Minibinder variants against a Clostridium putative phage head-tail adaptor

The target was a putative phage head-tail adaptor from Clostridium.

Target sequence: MALYTINPGEFKHFIQIGKYIYQGKDDDNIPVEKFEIKLKAKAQIINVSGKEIALNEGKANVVNKRFIIRYPRHIDICTDDVIIYNNKNYNITYPSDIKEQHKYLEIVAELIE

Starting binder sequence: SAEALAAELRESIARFRRAMARGKPRARAYLMYEIRIGYQMARRYGLRTEEVLALIAEMKQLFRESQ

Predicted starting complex, target first:
Amino acid sequence: MALYTINPGEFKHFIQIGKYIYQGKDDDNIPVEKFEIKLKAKAQIINVSGKEIALNEGKANVVNKRFIIRYPRHIDICTDDVIIYNNKNYNITYPSDIKEQHKYLEIVAELIE
Amino acid sequence: SAEALAAELRESIARFRRAMARGKPRARAYLMYEIRIGYQMARRYGLRTEEVLALIAEMKQLFRESQ
């Protein structure tokens, strides 16, 4: 039964949304990137049930989160963007304008690390 | 194609193992970069097959274990 409820009083977790920009390679031929921030926001965060993925010797869980923020005007959040929360990177699965009212944006994202 | 992406992900795993065996200090950073790109490619081109997702999960496990 339980779905999540949008509660602006719970918009308290700081996140950064942006894009890694390739800067070339270092002397060891490893890519160097700069994280370019599009938006700093306070979000309500709702954990989503993980999925299991079979490995050669065991299982791993896919971790997803829902980040709910006030709808950002004049800023496009794309599936190529990344969320940084607590020094961890999340790949955006999709952003969704809740009820198409331009009040809240739901961002479903998958933990990278 | 999903087969081509899977091959690239397997090469990423092999490259990481070689870099760790040689003590390369940036091996973990390179693996994280390749995990992120692999995710983006799989999603962008609809290549989230069971094999591709399993390979990405393996890369994440290797990253976690390598400390």

All structures and binding effects described here were computed, and none was measured.

The first candidate made the substitutions Y33R/Q40H/R44H in helix 2 of the starting binder, the initial reference. Y33 had rested on target P31 and E33, Q40 had grazed target D80 and N91, and R44 had formed a salt bridge with target D80. The calculation showed no clear preference, so the reference stayed. R33 kept the packing and added a salt bridge to target E33, H40 lay against target D80, and H44 had no lasting contact. Gains and losses may have cancelled.

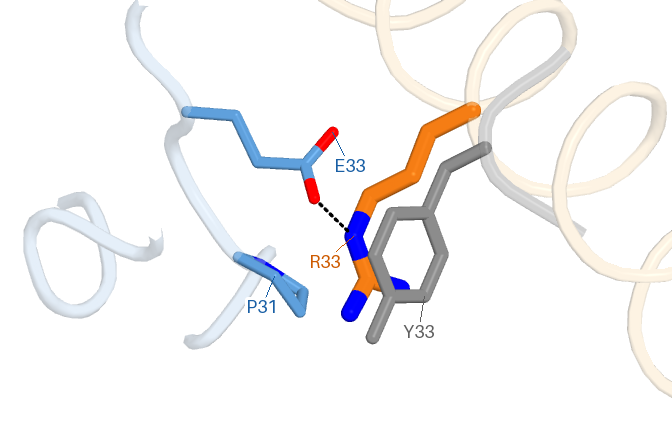
Y33R beside target P31 and E33, with the old side chain gray, the new one orange and target residues blue. These views use one predicted model apiece and draw its polar contacts as dashes; the description keeps to bonds found in a majority of the models.

R36K/L53Q changed binder R36 in helix 2, which lay against target Y20 and I112 and paired with target E33, and L53 in helix 3, which brushed target I53. The calculation disfavored this candidate and could not place it reliably. Lysine keeps the charge but lacks arginine's broad guanidinium group, which may have mattered for packing and pairing at once.

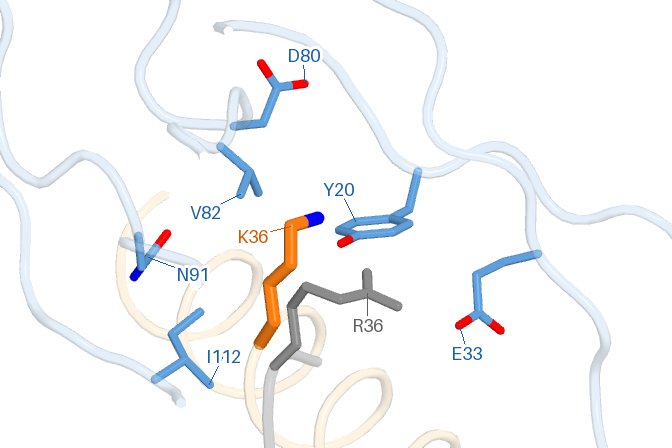
R36K among target residues including Y20, E33 and I112.

R48A removed a binder loop side chain that formed a salt bridge with target E110. It was neither favored nor disfavored. Alanine made no persistent contact, suggesting that this bridge contributed little.

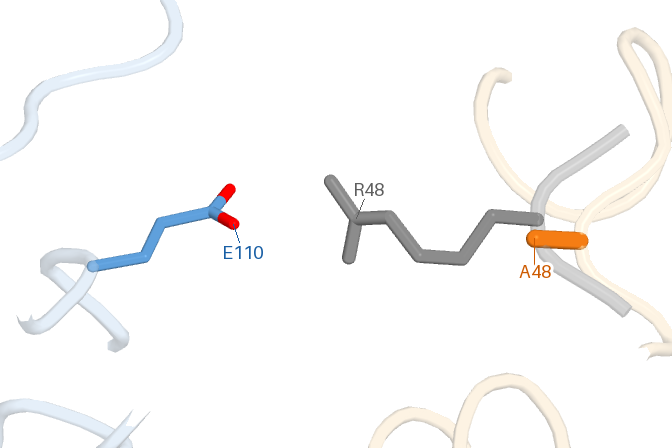
R48A beside target E110.

Y33W/R64V replaced the binder tyrosine lying on target P31 and E33, and a helix 3 arginine that packed and paired with target E113. The pair was disfavored, and its binding position was uncertain. Either an oversized ring or the loss of the salt bridge could have been responsible.

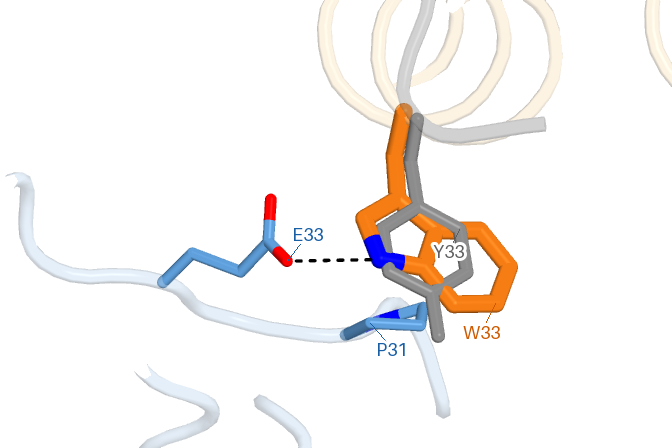
Y33W with target P31 and E33.

R26L/R36K/E58L altered binder R26, a loop residue that paired with target D26 and leaned on target I30, along with R36 at target Y20, E33 and I112, and E58, which skimmed target L55. The calculation disfavored it. No dependable complex emerged, though the recurrence of R36K cast suspicion on lysine there, and L26 could not have kept a salt bridge.

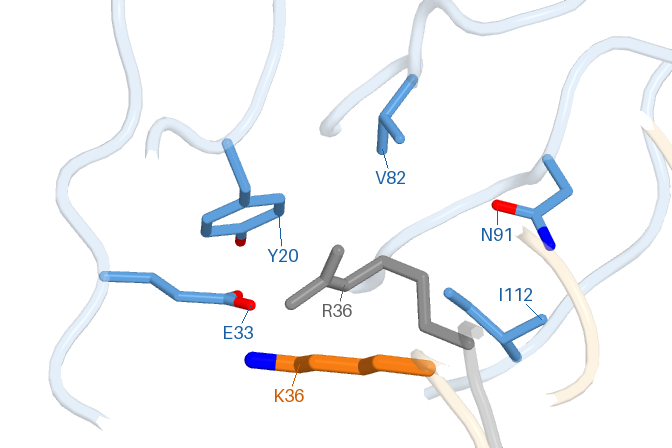
R36K near target Y20, E33, V82, N91 and I112.

In Y33V/Q40L/F63K, the binder gave up the rings that lay on target P31 and E33 (Y33) and target E113 (F63), plus a glutamine at the fringe of target D80 and N91. This candidate was disfavored and had no well-defined placement. Loss of aromatic packing surface was one plausible cause.

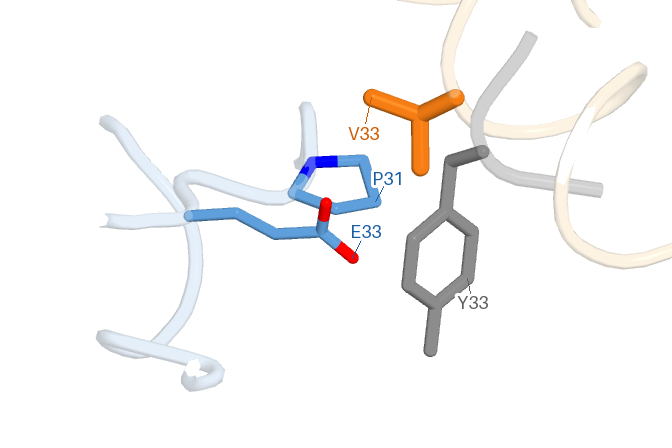
Y33V next to target P31 and E33.

R26E/R36E/K60G changed the binder arginines paired with target D26 and E33, and K60 in helix 3, which hydrogen-bonded to the target L111 backbone and touched target I112. The calculation disfavored the combination and left its docking unresolved. The glutamates would probably be repelled by the acidic partners of the old arginines, and glycine tends to destabilize helices.

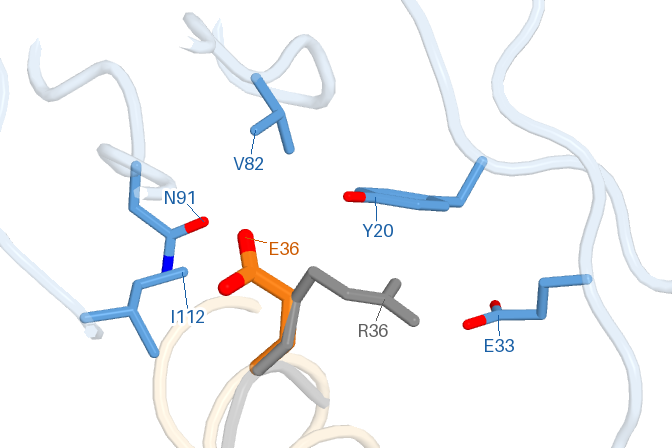
R36E, with the variant laid onto the reference pose, near target Y20, E33 and I112.

A7R changed a residue in binder helix 1 that had no regular contact with the target. The calculation was indifferent to it. Arginine found no partner either, which probably explained the result.

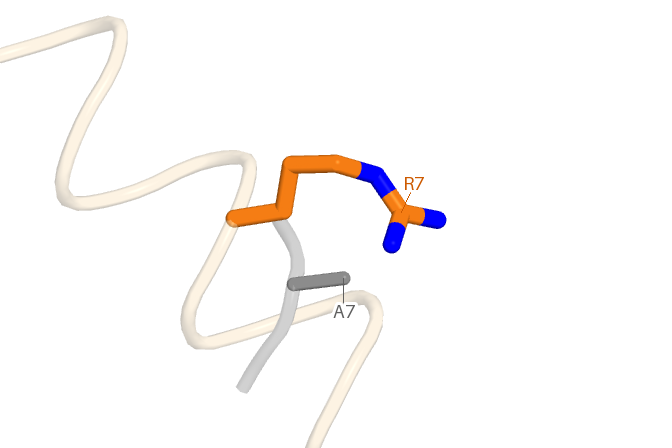
A7R, with no target residue close enough to be drawn.

A54L/K60R/F63Q lay entirely in binder helix 3. A54 had lightly touched target I53, A54 and L55, K60 had engaged target L111 and I112, and F63 had rested on target E113. The candidate was disfavored. With no trustworthy model of the complex, crowding at binder position 54 or 60 could not be distinguished from loss of the ring at 63.

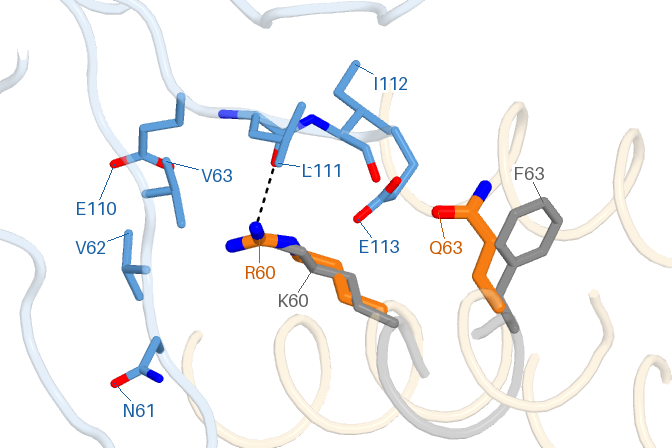
K60R and F63Q with target residues including L111, I112 and E113.

I35V/Y39W/Q40M altered binder helix 2, where I35 sat on target I112, Y39 packed against target N91, E110 and I112 while hydrogen-bonding to that glutamate, and Q40 grazed target D80 and N91. The calculation disfavored it and gave no convincing bound arrangement. Tryptophan may have been too bulky for this partly polar site, or valine too short to reach target I112.

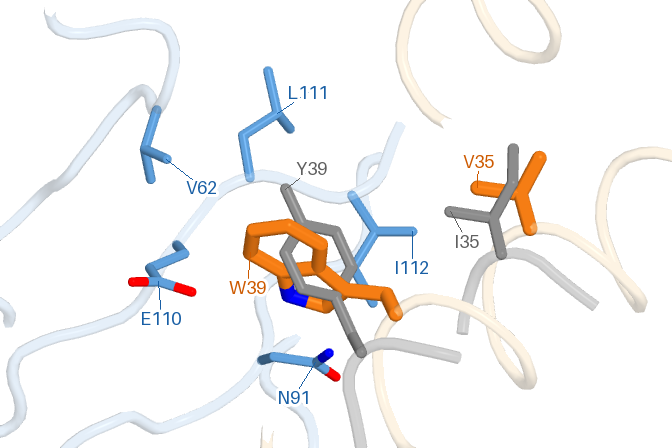
Y39W and I35V near target N91, E110 and I112.

A19L enlarged an alanine in binder helix 1 that made no sustained target contact. It was strongly favored by the calculation and became the reference. L19 packed against target I30, binder R15 gained hydrogen bonds to the backbone of target D28 and N29, and binder K24 met target D28, although binder Y30 lost touch with target P31. The longer hydrophobic side chain probably filled a gap beside the isoleucine and helped neighboring residues settle onto this stretch of the target.

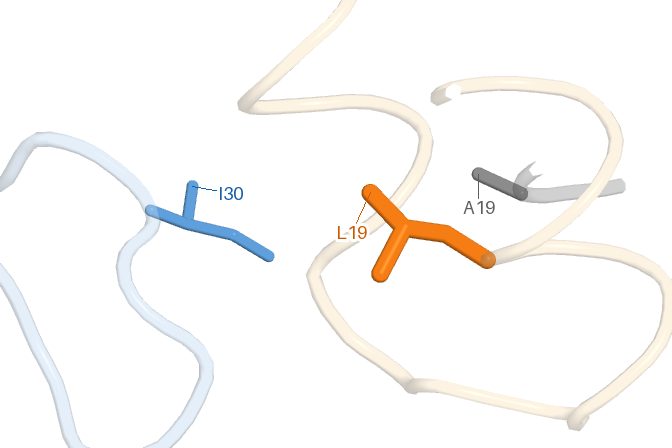
A19L beside target I30.

R26M/R43Y was made on the A19L reference. There, binder R26 paired with target D26, lay on target I30 and hydrogen-bonded to the backbone of target I30 and P31, while binder R43 bonded to the target I92 backbone. The calculation strongly disfavored the change. M26 only packed, against target D28 and I30, and Y43 touched target T93 and hydrogen-bonded to target E110. Binder L19 lost target I30, and binder R15 lost its bond to target D28. Arginine's polar contacts at position 26 may have held this region in place, although R43Y could have shared the blame.

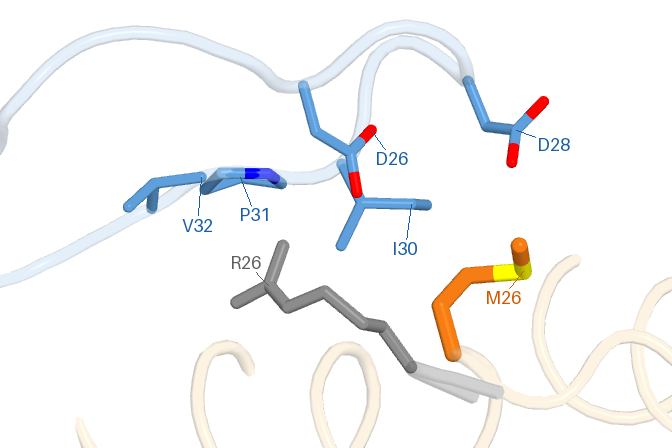
R26M with target D26, D28, I30, P31 and V32.

Y39Q/E50R replaced the binder tyrosine that now packed against and hydrogen-bonded to target E110, and a helix 3 glutamate with no stable target partner. This candidate was favored and became the reference, retaining A19L. Q39 kept the packing and bonded to both the side chain and backbone of target E110, while R50 only brushed target A54. Binder R36 and Q40 gained contacts with target N91, and binder K60 with target E113. A slimmer amide may have let helix 2 seat better, but the charge reversal at position 50 could also have helped.

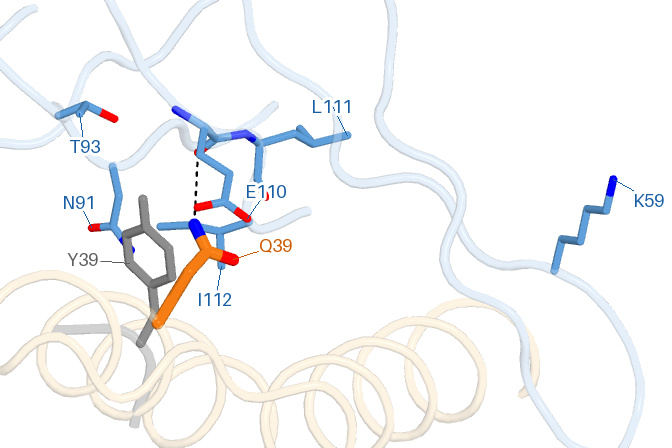
Y39Q among target residues including N91, E110 and I112.

M32N/R36D/R44K changed binder M32, which lay on target I112 and E113, R36, which contacted target Y20, E33, N91 and I112, and R44, now only marginally touching target D80. It was heavily disfavored, and no reliable binding geometry was found. Aspartate would put a short acidic group near target E33, and asparagine would remove hydrophobic cover from target I112, so both were plausible causes.

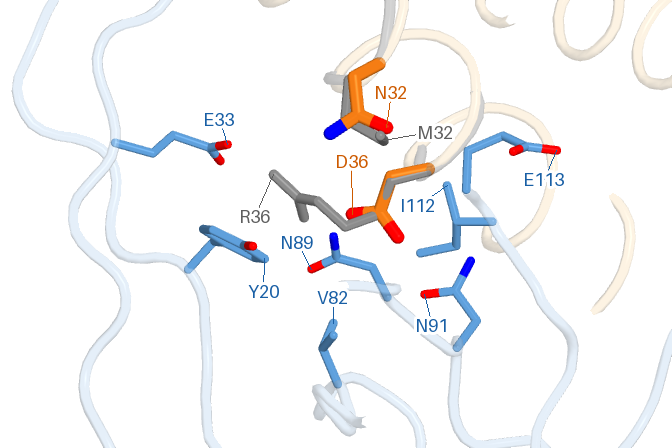
R36D and M32N, with the variant laid onto the reference pose, near target Y20, E33, I112 and E113.

Y30H/Y33R/F63R exchanged three binder aromatics: Y30 on target I30, Y33 on target P31 and E33, and F63 on target E113. The calculation disfavored the set. H30 touched target I30 and P31, and R33 added a salt bridge to target E33, but R63 scarcely reached target E113. Elsewhere, binder R43 and R50 gained bonds to the target backbone, binder R15 and Q39 lost such bonds, and binder K60 lost a salt bridge to target E110. Since Y33R had appeared in a neutral candidate, positions 30 and 63 were the likelier sources of the penalty.

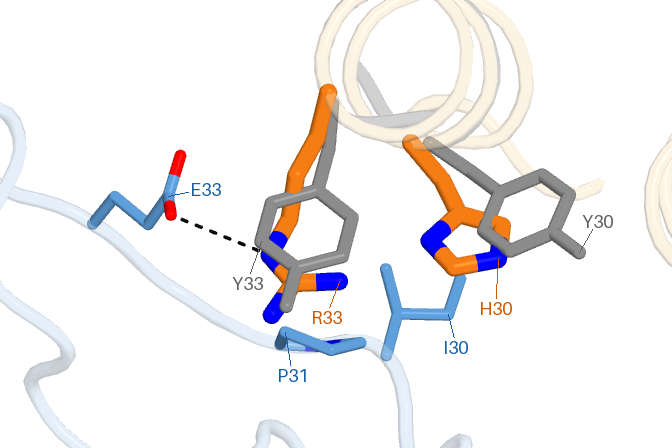
Y33R and Y30H with target I30, P31 and E33.

L53I reshaped the binder leucine that rested on target I53. The calculation rated it level with the reference, and it was not kept. The new isoleucine reached target L55 as well as I53, and binder R43 gained bonds to the backbone of target T79 and I92, while binder R15 lost those to target D28 and N29. These shifts may have offset each other.

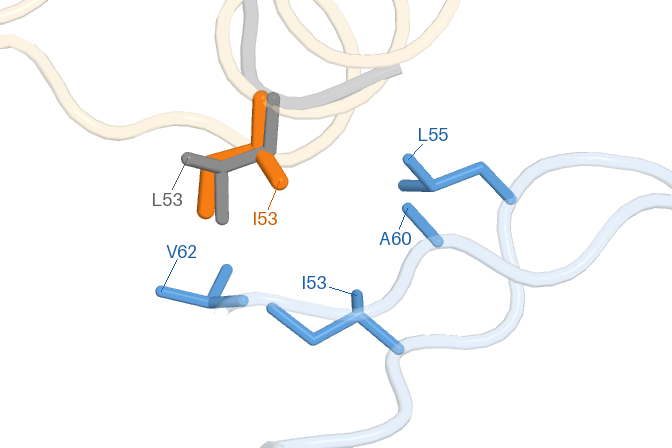
L53I with target I53, L55, A60 and V62.

E8W/R15K/K60Q involved binder E8, which had no consistent target contact, and R15, which bonded to the backbone of target D28 and N29. Binder K60 had paired with target E110, bonded to the target L111 backbone and lain against target I112 and E113. The calculation favored this candidate, making it the reference. W8 found no partner, and K15 kept the backbone bonds. Q60 bonded to the backbone of target L111 and I112 and still touched target E113, while binder Q39 traded its bond to the target E110 backbone for one to target N91. An amide can both donate and accept hydrogen bonds, which may suit an exposed strand backbone, but no candidate isolated K60Q.

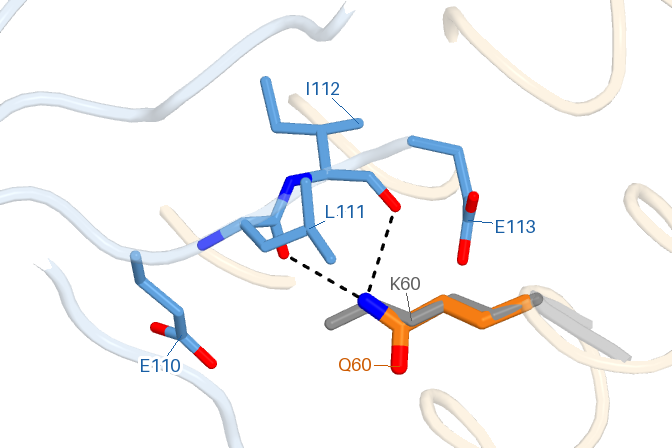
K60Q alongside target E110, L111, I112 and E113.

L53Q put a polar side chain in place of the binder leucine lying on target I53. The calculation made no real distinction, and the reference stood. Q53 only skimmed target A60 and V62, so the leucine's packing appeared dispensable. This also pointed to R36K as the liability in R36K/L53Q, though the background differed.

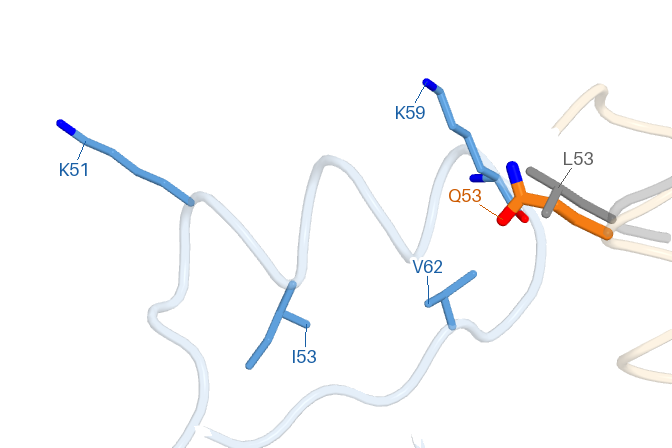
L53Q with target K51, I53, K59 and V62.

The best design overall carried E8W/R15K/A19L/Y39Q/E50R/K60Q. It was strongly favored over the start, and its interface was predicted with confidence.

Final binder sequence: SAEALAAWLRESIAKFRRLMARGKPRARAYLMYEIRIGQQMARRYGLRTREVLALIAEMQQLFRESQ

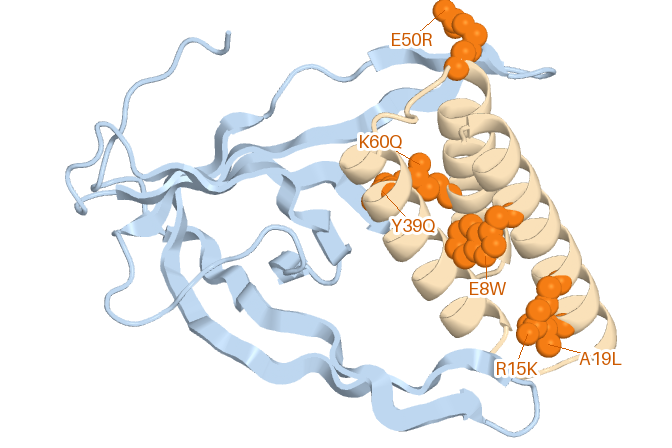
The whole final complex, with the target pale blue, the binder pale orange and side chains that differ from the start as orange spheres.

The predictions favored a binder that combined hydrophobic packing with hydrogen bonds to the target backbone in two regions. Around target D26 to E33, the clearest preference was for leucine at binder position 19, against target I30. It was accompanied by binder R26, which engaged target D26 and the nearby backbone, a basic hydrogen-bond donor at position 15, and tyrosines at 30 and 33. Binder R36 linked target Y20 and E33 to target I112, and every candidate that replaced it was disfavored, even with lysine, though always alongside other substitutions.

Around target N91 and E110 to E113, the favored designs had hydrophobic binder residues M32, I35 and F63, glutamines at 39 and 60 to bond with the target strand, and R64 to pair with target E113. Binder positions 7, 48 and 53 tolerated the single substitutions tried. The predictions argued against acidic residues at binder positions 26 and 36, nonpolar replacements for R26, tryptophan at 33 or 39, and loss of the ring at 63, although each of these cautions rested on candidates with several substitutions.